The site on this phosphoribosyltransferase domain-containing protein from Nitriliruptoria mixes acidic side chains with aliphatic ones and with exposed loop backbone. A binder must cover the nonpolar surface while compensating the polar groups that it strips of water. All structures and binding effects described here are predictions from modelled interfaces, not measurements.

Target sequence: MIFTDRREAGRLLADALRGEPAVRGADRVVVLAVPRGGLPVAVEVARALEAPLDVAVSRSLRAPHDPEVSIGSVGADGHVEIDDAAVARLGLVEENLRAEIDERRDLVARRLALYREVLEPLDPTGAVAVVVDDGVASGGTATQACGLARRAGADTVVLAVPVASATAVPRLEQAADRVVVLTSPAEFLAVGQAYQEFPQVDDEAALAVLEQAPADSARG

Starting nanobody, numbered sequentially along the chain: QVQLQESGGGLVQAGGSLRLSCTTSGFTSSIKRLSWFRQAPGEEREFVGAIRGSDGSTDYADSVKGRFTISRDNAKNTFYLQMNSLKTEDTAVYYCAAPSGRRGYAGILKTYWGQGTQVTVSS

Modelled complex:
């Protein structure tokens, strides 16, 4: 299955979510988008479910000598997760960890402040939180976002993405109570392969999507 | 009541310049963000650029970067879109928009829109 773009994928994902028992039966559903590419998808989901929308912002902590190696993460809730085994194996010292943590906290705070120009903070306590991204390759980002939702008080965490690597699915099932995936191709190289149009979504594109979302006119 | 009013649109030759104004009134707190959008006939409204209220920083869509500049005059409650090196593809109705206030539990702040001003770029 190949989607035309993130908007079509979001509409199809919303149809699947309407059929999901954890969502259909819920008193309260909230949608948490993974920036940046998850926002065009999540806006369509939130519209279809008539659910409020917020973002799940986090950043991986990077090893000092190899920025592609993760040694943990920082969430917008201030939570810091350290991969102690990676830290020990790489021989990292406390000063290196503190510097990276402080830098990533600043990045997360600045990123969240941008979205607060157009989004009110959402309290997911007691709700079904539907965590949405445009796709999952390794599952690291999705796992961090599900953790944010759980720590914020969600009763049930549903991870919903149009496409996921089949090898990531077991990890996703450990991170979320339910996983909704529209397609899981056997040969998976990148999320963009599931899309005909997959433009880069920078922060301004994501904010513009939110600014143009329909007003809450029907709720009066 | 919150109001946004665009002005300064008109007919201009390709390669020319125009400056649009967005006059704001009725906001109870400082404006966090002012954005410009445009919509050509039969097309979806597209983002042009924005200015942050907090520090005055700006960002632009790739199609206008380097040609368009957003600025603010706090004393006049007015924002400007300076459009240089205009192309026929820039022909559209231009809107200013700002989020204001808290919306219910939708999570998205209500966006107020101006009525728009027509910009026509002739070849």
């Amino acid at each position: 299955m190949i989607f035309t773009d993130r908007r079509e994928a979001g509409r199809l994902l919303a149809d699947a979510l309407r059929g999901e028992p954890a969502v259909r039966g819920a008193d309260r559903v909230v949608v948490l988008a993974v920036p940046r590419g998850g926002l065009p998808v999540a806006v369509e989901v939130a519209r279809a479910l008539e659910a409020p929308l917020d973002v799940a912002v986090s950043r991986s902590l990077r090893a000092p000598h190899d920025p592609e190696v993760s040694i943990g993460s920082v969430g917008a809730d201030g939570h810091v997760e350290i991969d102690d085994a990676a830290v020990a194996r790489l021989g990292l010292v406390e000063e290196n960890l503190r510097a990276e943590i402080d830098e990533r906290r600043d990045l997360v705070a600045r990123r969240l402040a941008l979205y607060r120009e157009v989004l009110e903070p959402l309290d997911p306590t007691g709700a079904v939180a539907v965590v949405v991204d445009d796709g999952v390759a390794s599952g690291g980002t999705a796992t961090q976002a599900c953790g944010l939702a759980r720590r914020a008080g969600a009763d049930t965490v549903v991870l919903a993405v149009p496409v996921a690597s089949a090898t990531a699915v077991p990890r996703l099932e450990q991170a979320a109570d339910r996983v909704v995936v529209l397609t899981s191709p056997a040969e998976f190289l990148a999320v963009g392969q599931a899309y005909q149009e997959f433009p880069q979504v920078d922060d301004e594109a994501a904010l513009a999507v939110l600014e143009q979302a329909p007003a809450d006119s029907a709720r009066g | 009541q919150v109001q946004l009013q665009e002005s300064g649109g008109g007919l201009v030759q390709a390669g020319g310049s125009l400056r649009l104004s967005c006059t704001t009134s009725g906001f109870t707190s400082s404006i966090k963000r002012l954005s410009w959008f445009r919509q050509a006939p039969g097309e979806e409204r597209e983002f042009v650029g924005a200015i942050r209220g907090s520090d005055g920083s700006t960002d632009y869509a790739d199609s206008v970067k380097g040609r368009f500049t957003i600025s603010r005059d706090n004393a006049k409650n007015t924002f400007y879109l300076q459009m240089n090196s205009l192309k026929t593809e820039d022909t559209a109705v231009y809107y200013c928009a700002a989020p204001s206030g808290r919306r219910g539990y939708a999570g998205i702040l209500k966006t107020y829109w101006g009525q728009g001003t027509q910009v026509t770029v002739s070849s």

Initially, binder R33 in CDR1 forms salt bridges with target E117, E204 and E211, while framework F37, F47 and W113 rest on the target helix spanning E204 to Q212. CDR3 makes backbone hydrogen bonds with target L53, V118 and E120.

The first design combines D59→N in CDR2 with P99→S in CDR3. D59 lies against the like-charged target E204, and P99 grazes target E117, V118 and E211. As a result of these changes, predicted affinity increases, and this becomes the current lead. N59 hydrogen-bonds to E204, while S99 remains marginal. Binder K32 gains contact with E117, and binder E44 loses its salt bridge to target R7. Replacing repulsion with a hydrogen bond is a plausible explanation, although neither change is isolated.

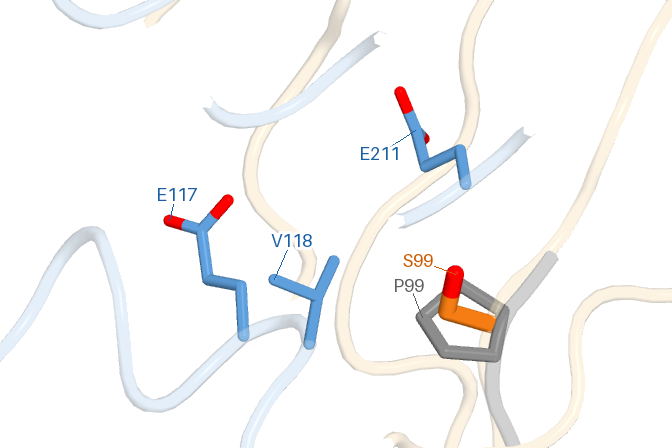
P99→S beside target E117, V118 and E211, with the old side chain gray, the new one orange and target residues blue. Here and below, any dashes link polar atoms that lie close in one sampled model; the discussion ignores those that don't recur across predictions.

The next design carries S35→G and R102→K. S35 hydrogen-bonds to target E211, and R102 in CDR3 forms a salt bridge with target E120. This variant is predicted to bind far less tightly than the current lead. G35 has no stable contact and K102 only brushes E120, so either lost polar interaction could be responsible.

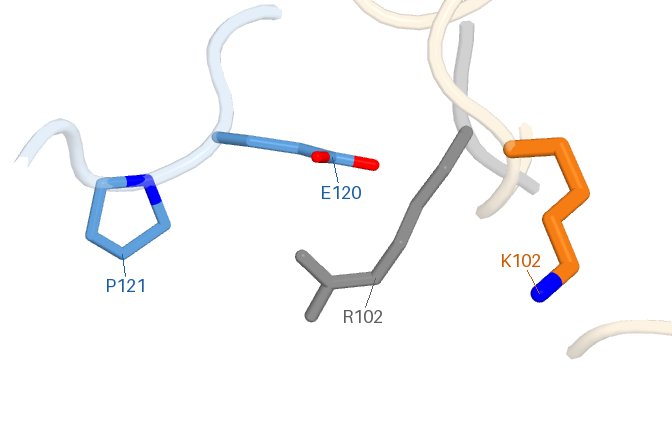
R102→K near target E120 and P121.

R33→F and T111→R replace the arginine bridging the target glutamates and a CDR3 threonine resting on target E211. Under this variant, interaction is expected to be strongly disfavoured. No reliable binding geometry emerges. Phenylalanine cannot neutralise the acidic cluster, which may explain part of the loss.

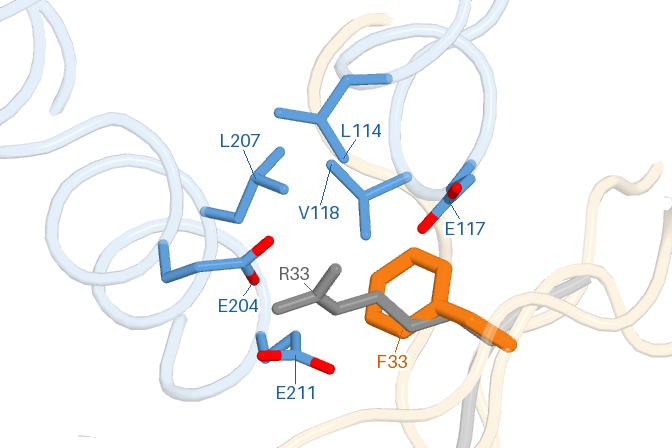
R33→F, overlaid on the earlier pose, near target E117, E204, L207 and E211.

R52→E alters a CDR2 salt bridge to target E117, and I108→V shortens a CDR3 side chain lying against target L53, L119 and L210. As a result, computed affinity decreases sharply. The binder cannot be placed with confidence; charge repulsion and poorer nonpolar packing are both possible causes.

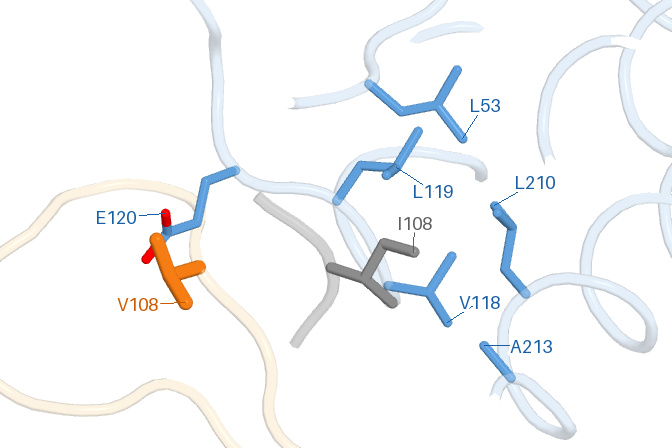
I108→V, overlaid on the earlier pose, near target L53, L119 and L210.

S99→K and R103→S change CDR3 residues with only glancing contacts, the former with target E117, V118 and E211, the latter with target E120 and A215. This design is modelled to bind much less tightly than the current lead. Its placement is uncertain, and the old contacts do not explain the loss, though lysine may be too long for its position.

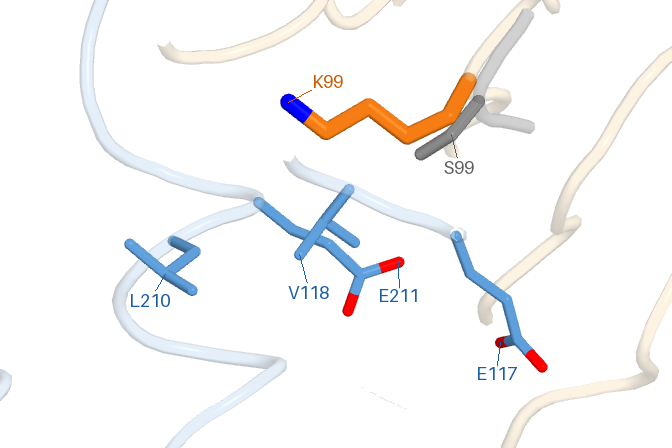
S99→K near target E117, V118, L210 and E211.

R33→S shortens the side chain that reaches target E117, E204 and E211, while I108→L moves a branch point beside the target leucines. With these changes, predicted interaction is strongly disfavoured. The model settles on no dependable pose. Serine cannot replace the salt bridges, but altered packing may also contribute.

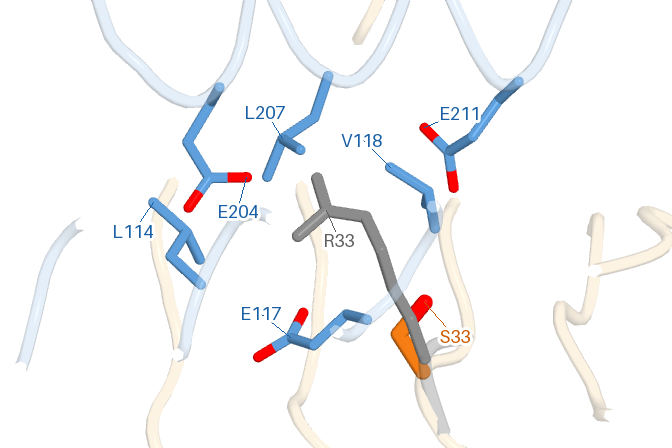
R33→S, overlaid on the earlier pose, near target E117, E204 and E211.

Another design pairs Y105→F with T111→R. Y105 in CDR3 skims target P52 and R219, and T111 contacts target E211. As a result of the pair, predicted affinity falls steeply, leaving no trustworthy geometry. Both designs containing T111→R have fared poorly, suggesting that arginine fits badly despite the nearby acid, although it is never tested alone.

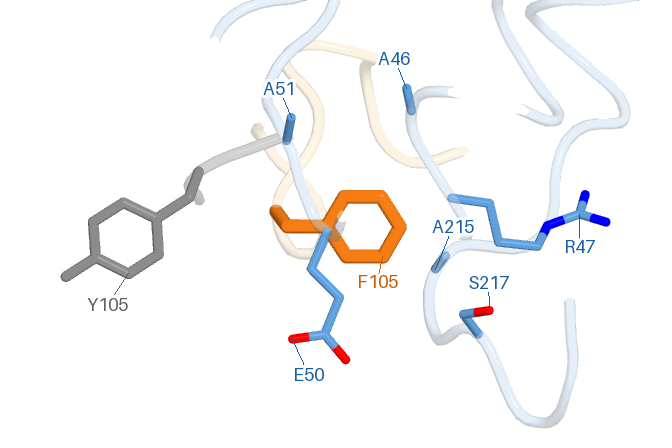
Y105→F near target A46, R47, E50 and A51.

R33→L places a nonpolar group where arginine meets the target glutamates, and I108→R places a charge where isoleucine meets the target leucines. This variant is expected to bind far more weakly than the current lead. Its pose is unresolved, plausibly because each side chain now mismatches its surroundings.

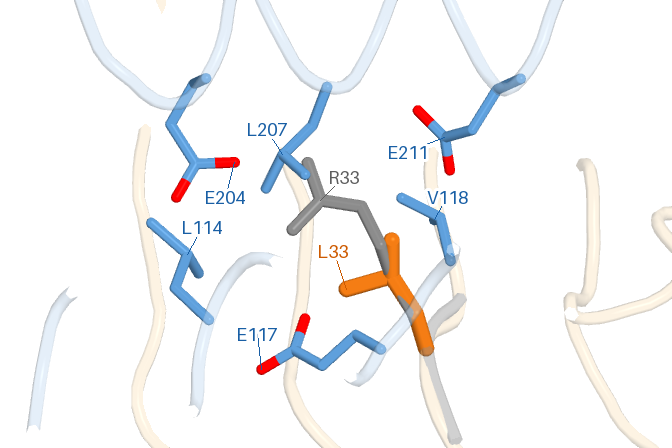
R33→L, overlaid on the earlier pose, near target E117, E204, L207 and E211.

R33→Y comes with A106→Q. Besides its salt bridges, R33 lies against target L207, while A106 in CDR3 pairs its backbone with that of target L53. Under this variant, modelled interaction is heavily disfavoured. No clear pose results. Tyrosine's hydroxyl is probably a poor substitute for a positive charge, and the glutamine's effect cannot be separated.

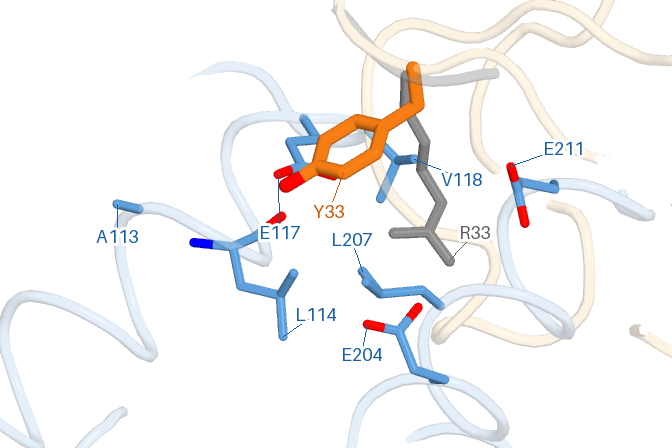
R33→Y, overlaid on the earlier pose, near target E117, E204, L207 and E211.

K32→R changes a CDR1 lysine resting on target E117, and A106→S adds a hydroxyl beside the backbone bond to target L53. As a result, predicted affinity increases, and both changes enter the current lead. R32 keeps the E117 contact, hydrogen-bonds to the backbone of target R116 and forms a salt bridge with target E120. S106 retains its L53 bond and adds hydrogen bonds to target D216, while binder R103 engages target P214 and A215. Both substitutions appear to extend the polar network, so either may help.

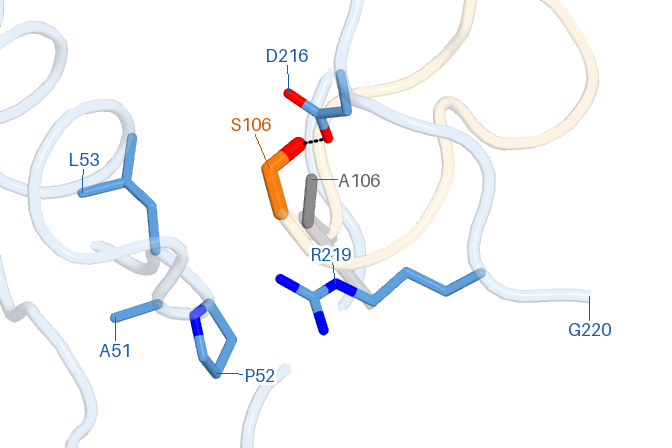
A106→S near target P52, L53 and D216.

R32→H replaces that arginine, with its links to target R116 and E120, and G107→S alters a CDR3 glycine whose backbone bonds to E120. This design is predicted to bind less tightly than the current lead. H32 retains only the contact with target E117. S107 keeps the E120 bond and gains one to the backbone of target L53, but binder S106 loses its own L53 bond, and binder R103 loses its recent gains. The shorter, largely neutral histidine and a disturbed loop could each be costly.

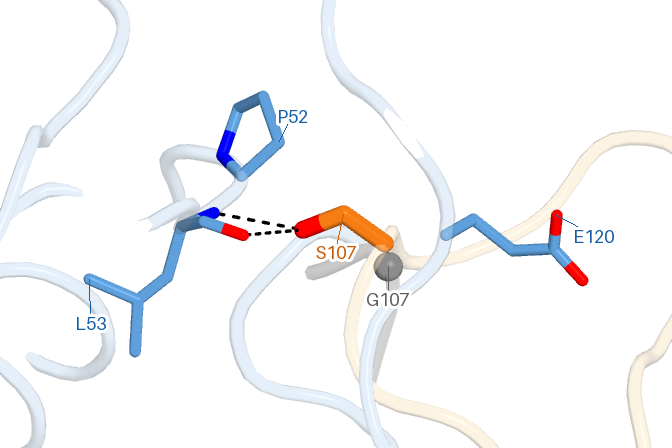
G107→S near target P52, L53 and E120.

S106→R and I108→E introduce charges where serine bonds to target L53 and D216 and isoleucine covers the target leucines. Under this variant, interaction is computed to be strongly disfavoured. The binder shifts: R106 merely grazes target E120, E108 finds no lasting partner, and the CDR1 contacts rearrange. A carboxylate probably suits the leucine patch poorly, and arginine may be too bulky for the serine's place.

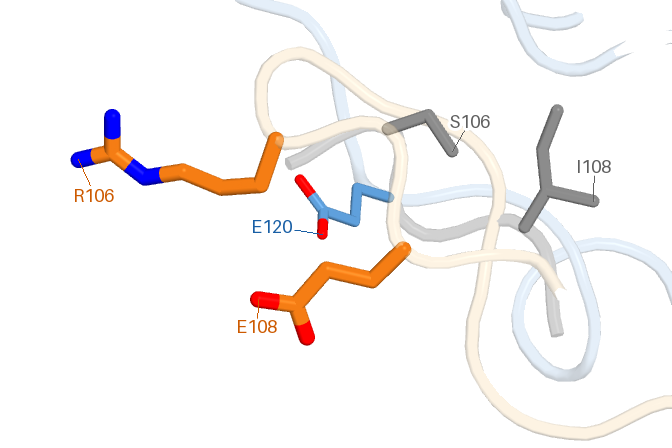
S106→R and I108→E near target E120, with the old binder overlaid on the new pose.

R33→S returns with S106→G, removing the side chains that engage the target's glutamate cluster and D216, respectively. As a result, expected affinity decreases greatly, and the binding geometry is undetermined. Every design lacking R33 has suffered, whatever the accompanying change, which points to its salt bridges.

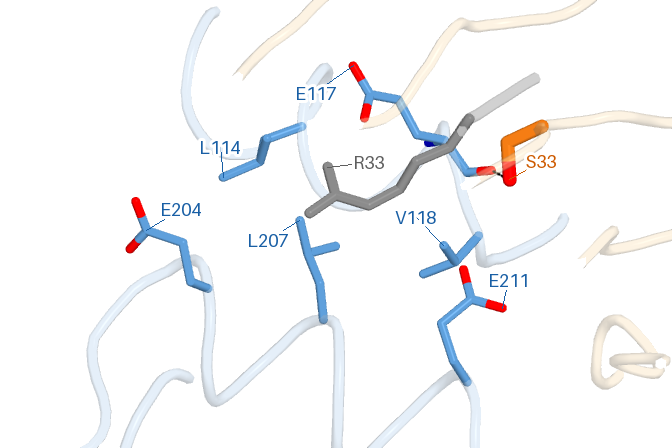
R33→S near target E117, E204 and E211.

G104→N and L109→Y both lie in CDR3. G104 brushes target D216, while L109 contacts target V118 and E120 and bonds to the V118 backbone. This variant is modelled to bind less tightly than the current lead. N104 stays peripheral, Y109 keeps the backbone bond and spreads onto target E117 and L119, and binder Y105 and T111 gain hydrogen bonds. However, binder R32 loses its links to target R116 and E120, perhaps because the larger ring competes for that surface.

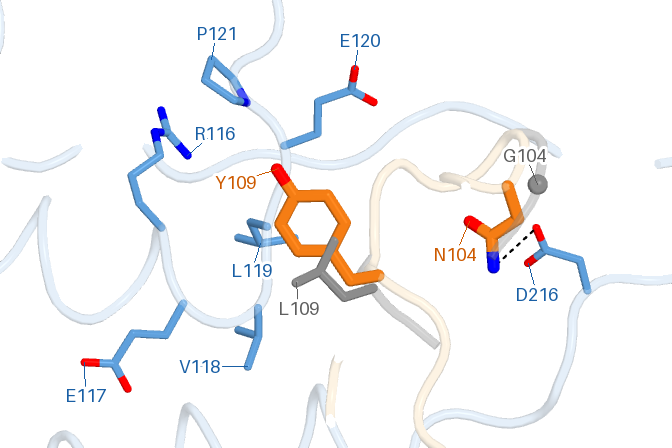
L109→Y and G104→N with target E117, V118, L119, E120 and D216.

R33→Q and R52→K alter arginines that both form salt bridges with target E117, with R33 also reaching target E204 and E211. With these changes, predicted interaction is strongly disfavoured. No pose is reliable. Since lysine preserves the charge and glutamine does not, the loss of R33 is the likelier cause.

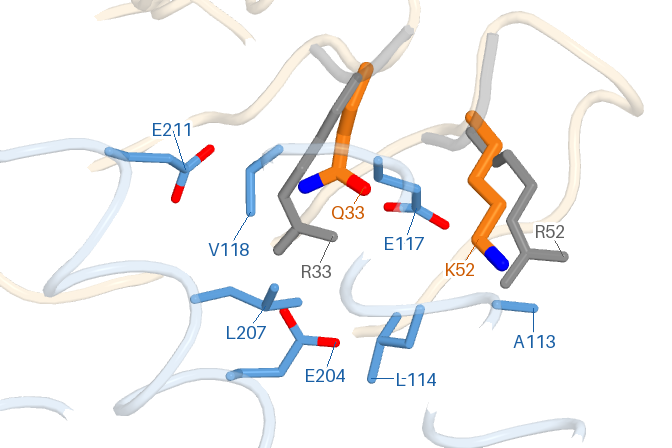
R33→Q and R52→K, overlaid on the earlier pose, near target E117, E204 and E211.

R52→G removes a salt bridge to target E117, and R103→S shortens a side chain lying along target A213 to D216. As a result, predicted affinity increases, and both changes are kept. G52 only grazes E117, and S103 only grazes target E120. Binder D55 now sits near the like-charged E117, and binder Y105 loses contact with target R219. These contacts do not explain the gain. They do suggest that neither arginine is essential, and that S99→K was the likelier liability in its earlier pairing with R103→S.

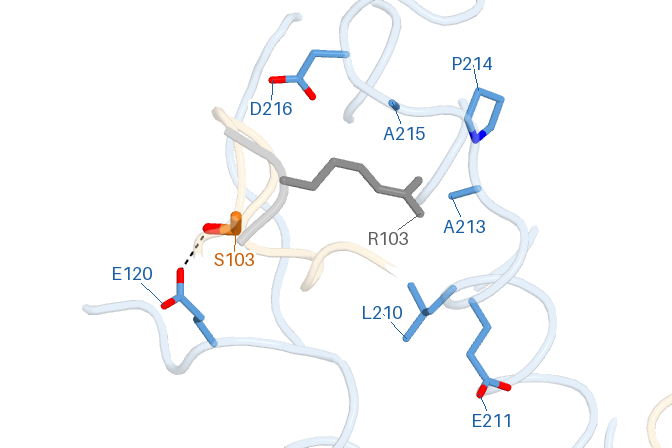
R103→S near target E120, A213, P214, A215 and D216.

This last design is the best overall. It carries K32→R, R52→G, D59→N, P99→S, R103→S and A106→S, has a confidently modelled interface, and is predicted to bind far better than the starting nanobody.

Final sequence: QVQLQESGGGLVQAGGSLRLSCTTSGFTSSIRRLSWFRQAPGEEREFVGAIGGSDGSTNYADSVKGRFTISRDNAKNTFYLQMNSLKTEDTAVYYCAASSGRSGYSGILKTYWGQGTQVTVSS

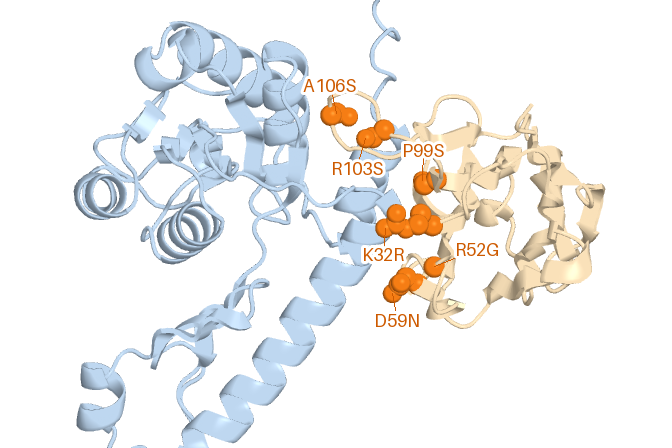
The final complex, with the target pale blue, the binder pale orange and side chains that differ from the start as orange spheres.

Because the changes came in pairs, preferences at single positions remain inferences. The predictions favour arginine at binder position 33, facing target E117, E204 and E211, and at position 32, reaching the backbone of target R116. Around these they favour neutral hydrogen-bond donors, with binder S35 meeting E211 and binder N59 meeting E204, while the framework aromatics, never varied, cover the same helix. In CDR3 they favour small residues at 106 and 107 for backbone pairing, isoleucine at 108 against target L53, L119 and L210, and leucine at 109 against target V118. They argue against replacing R33, putting a charge at 108 or an acid at 59, and placing long basic side chains at 99, 106 or 111. Despite the site's acidity, positive charge appears useful only where it is well placed, since binder positions 52 and 103 do well with small, neutral residues.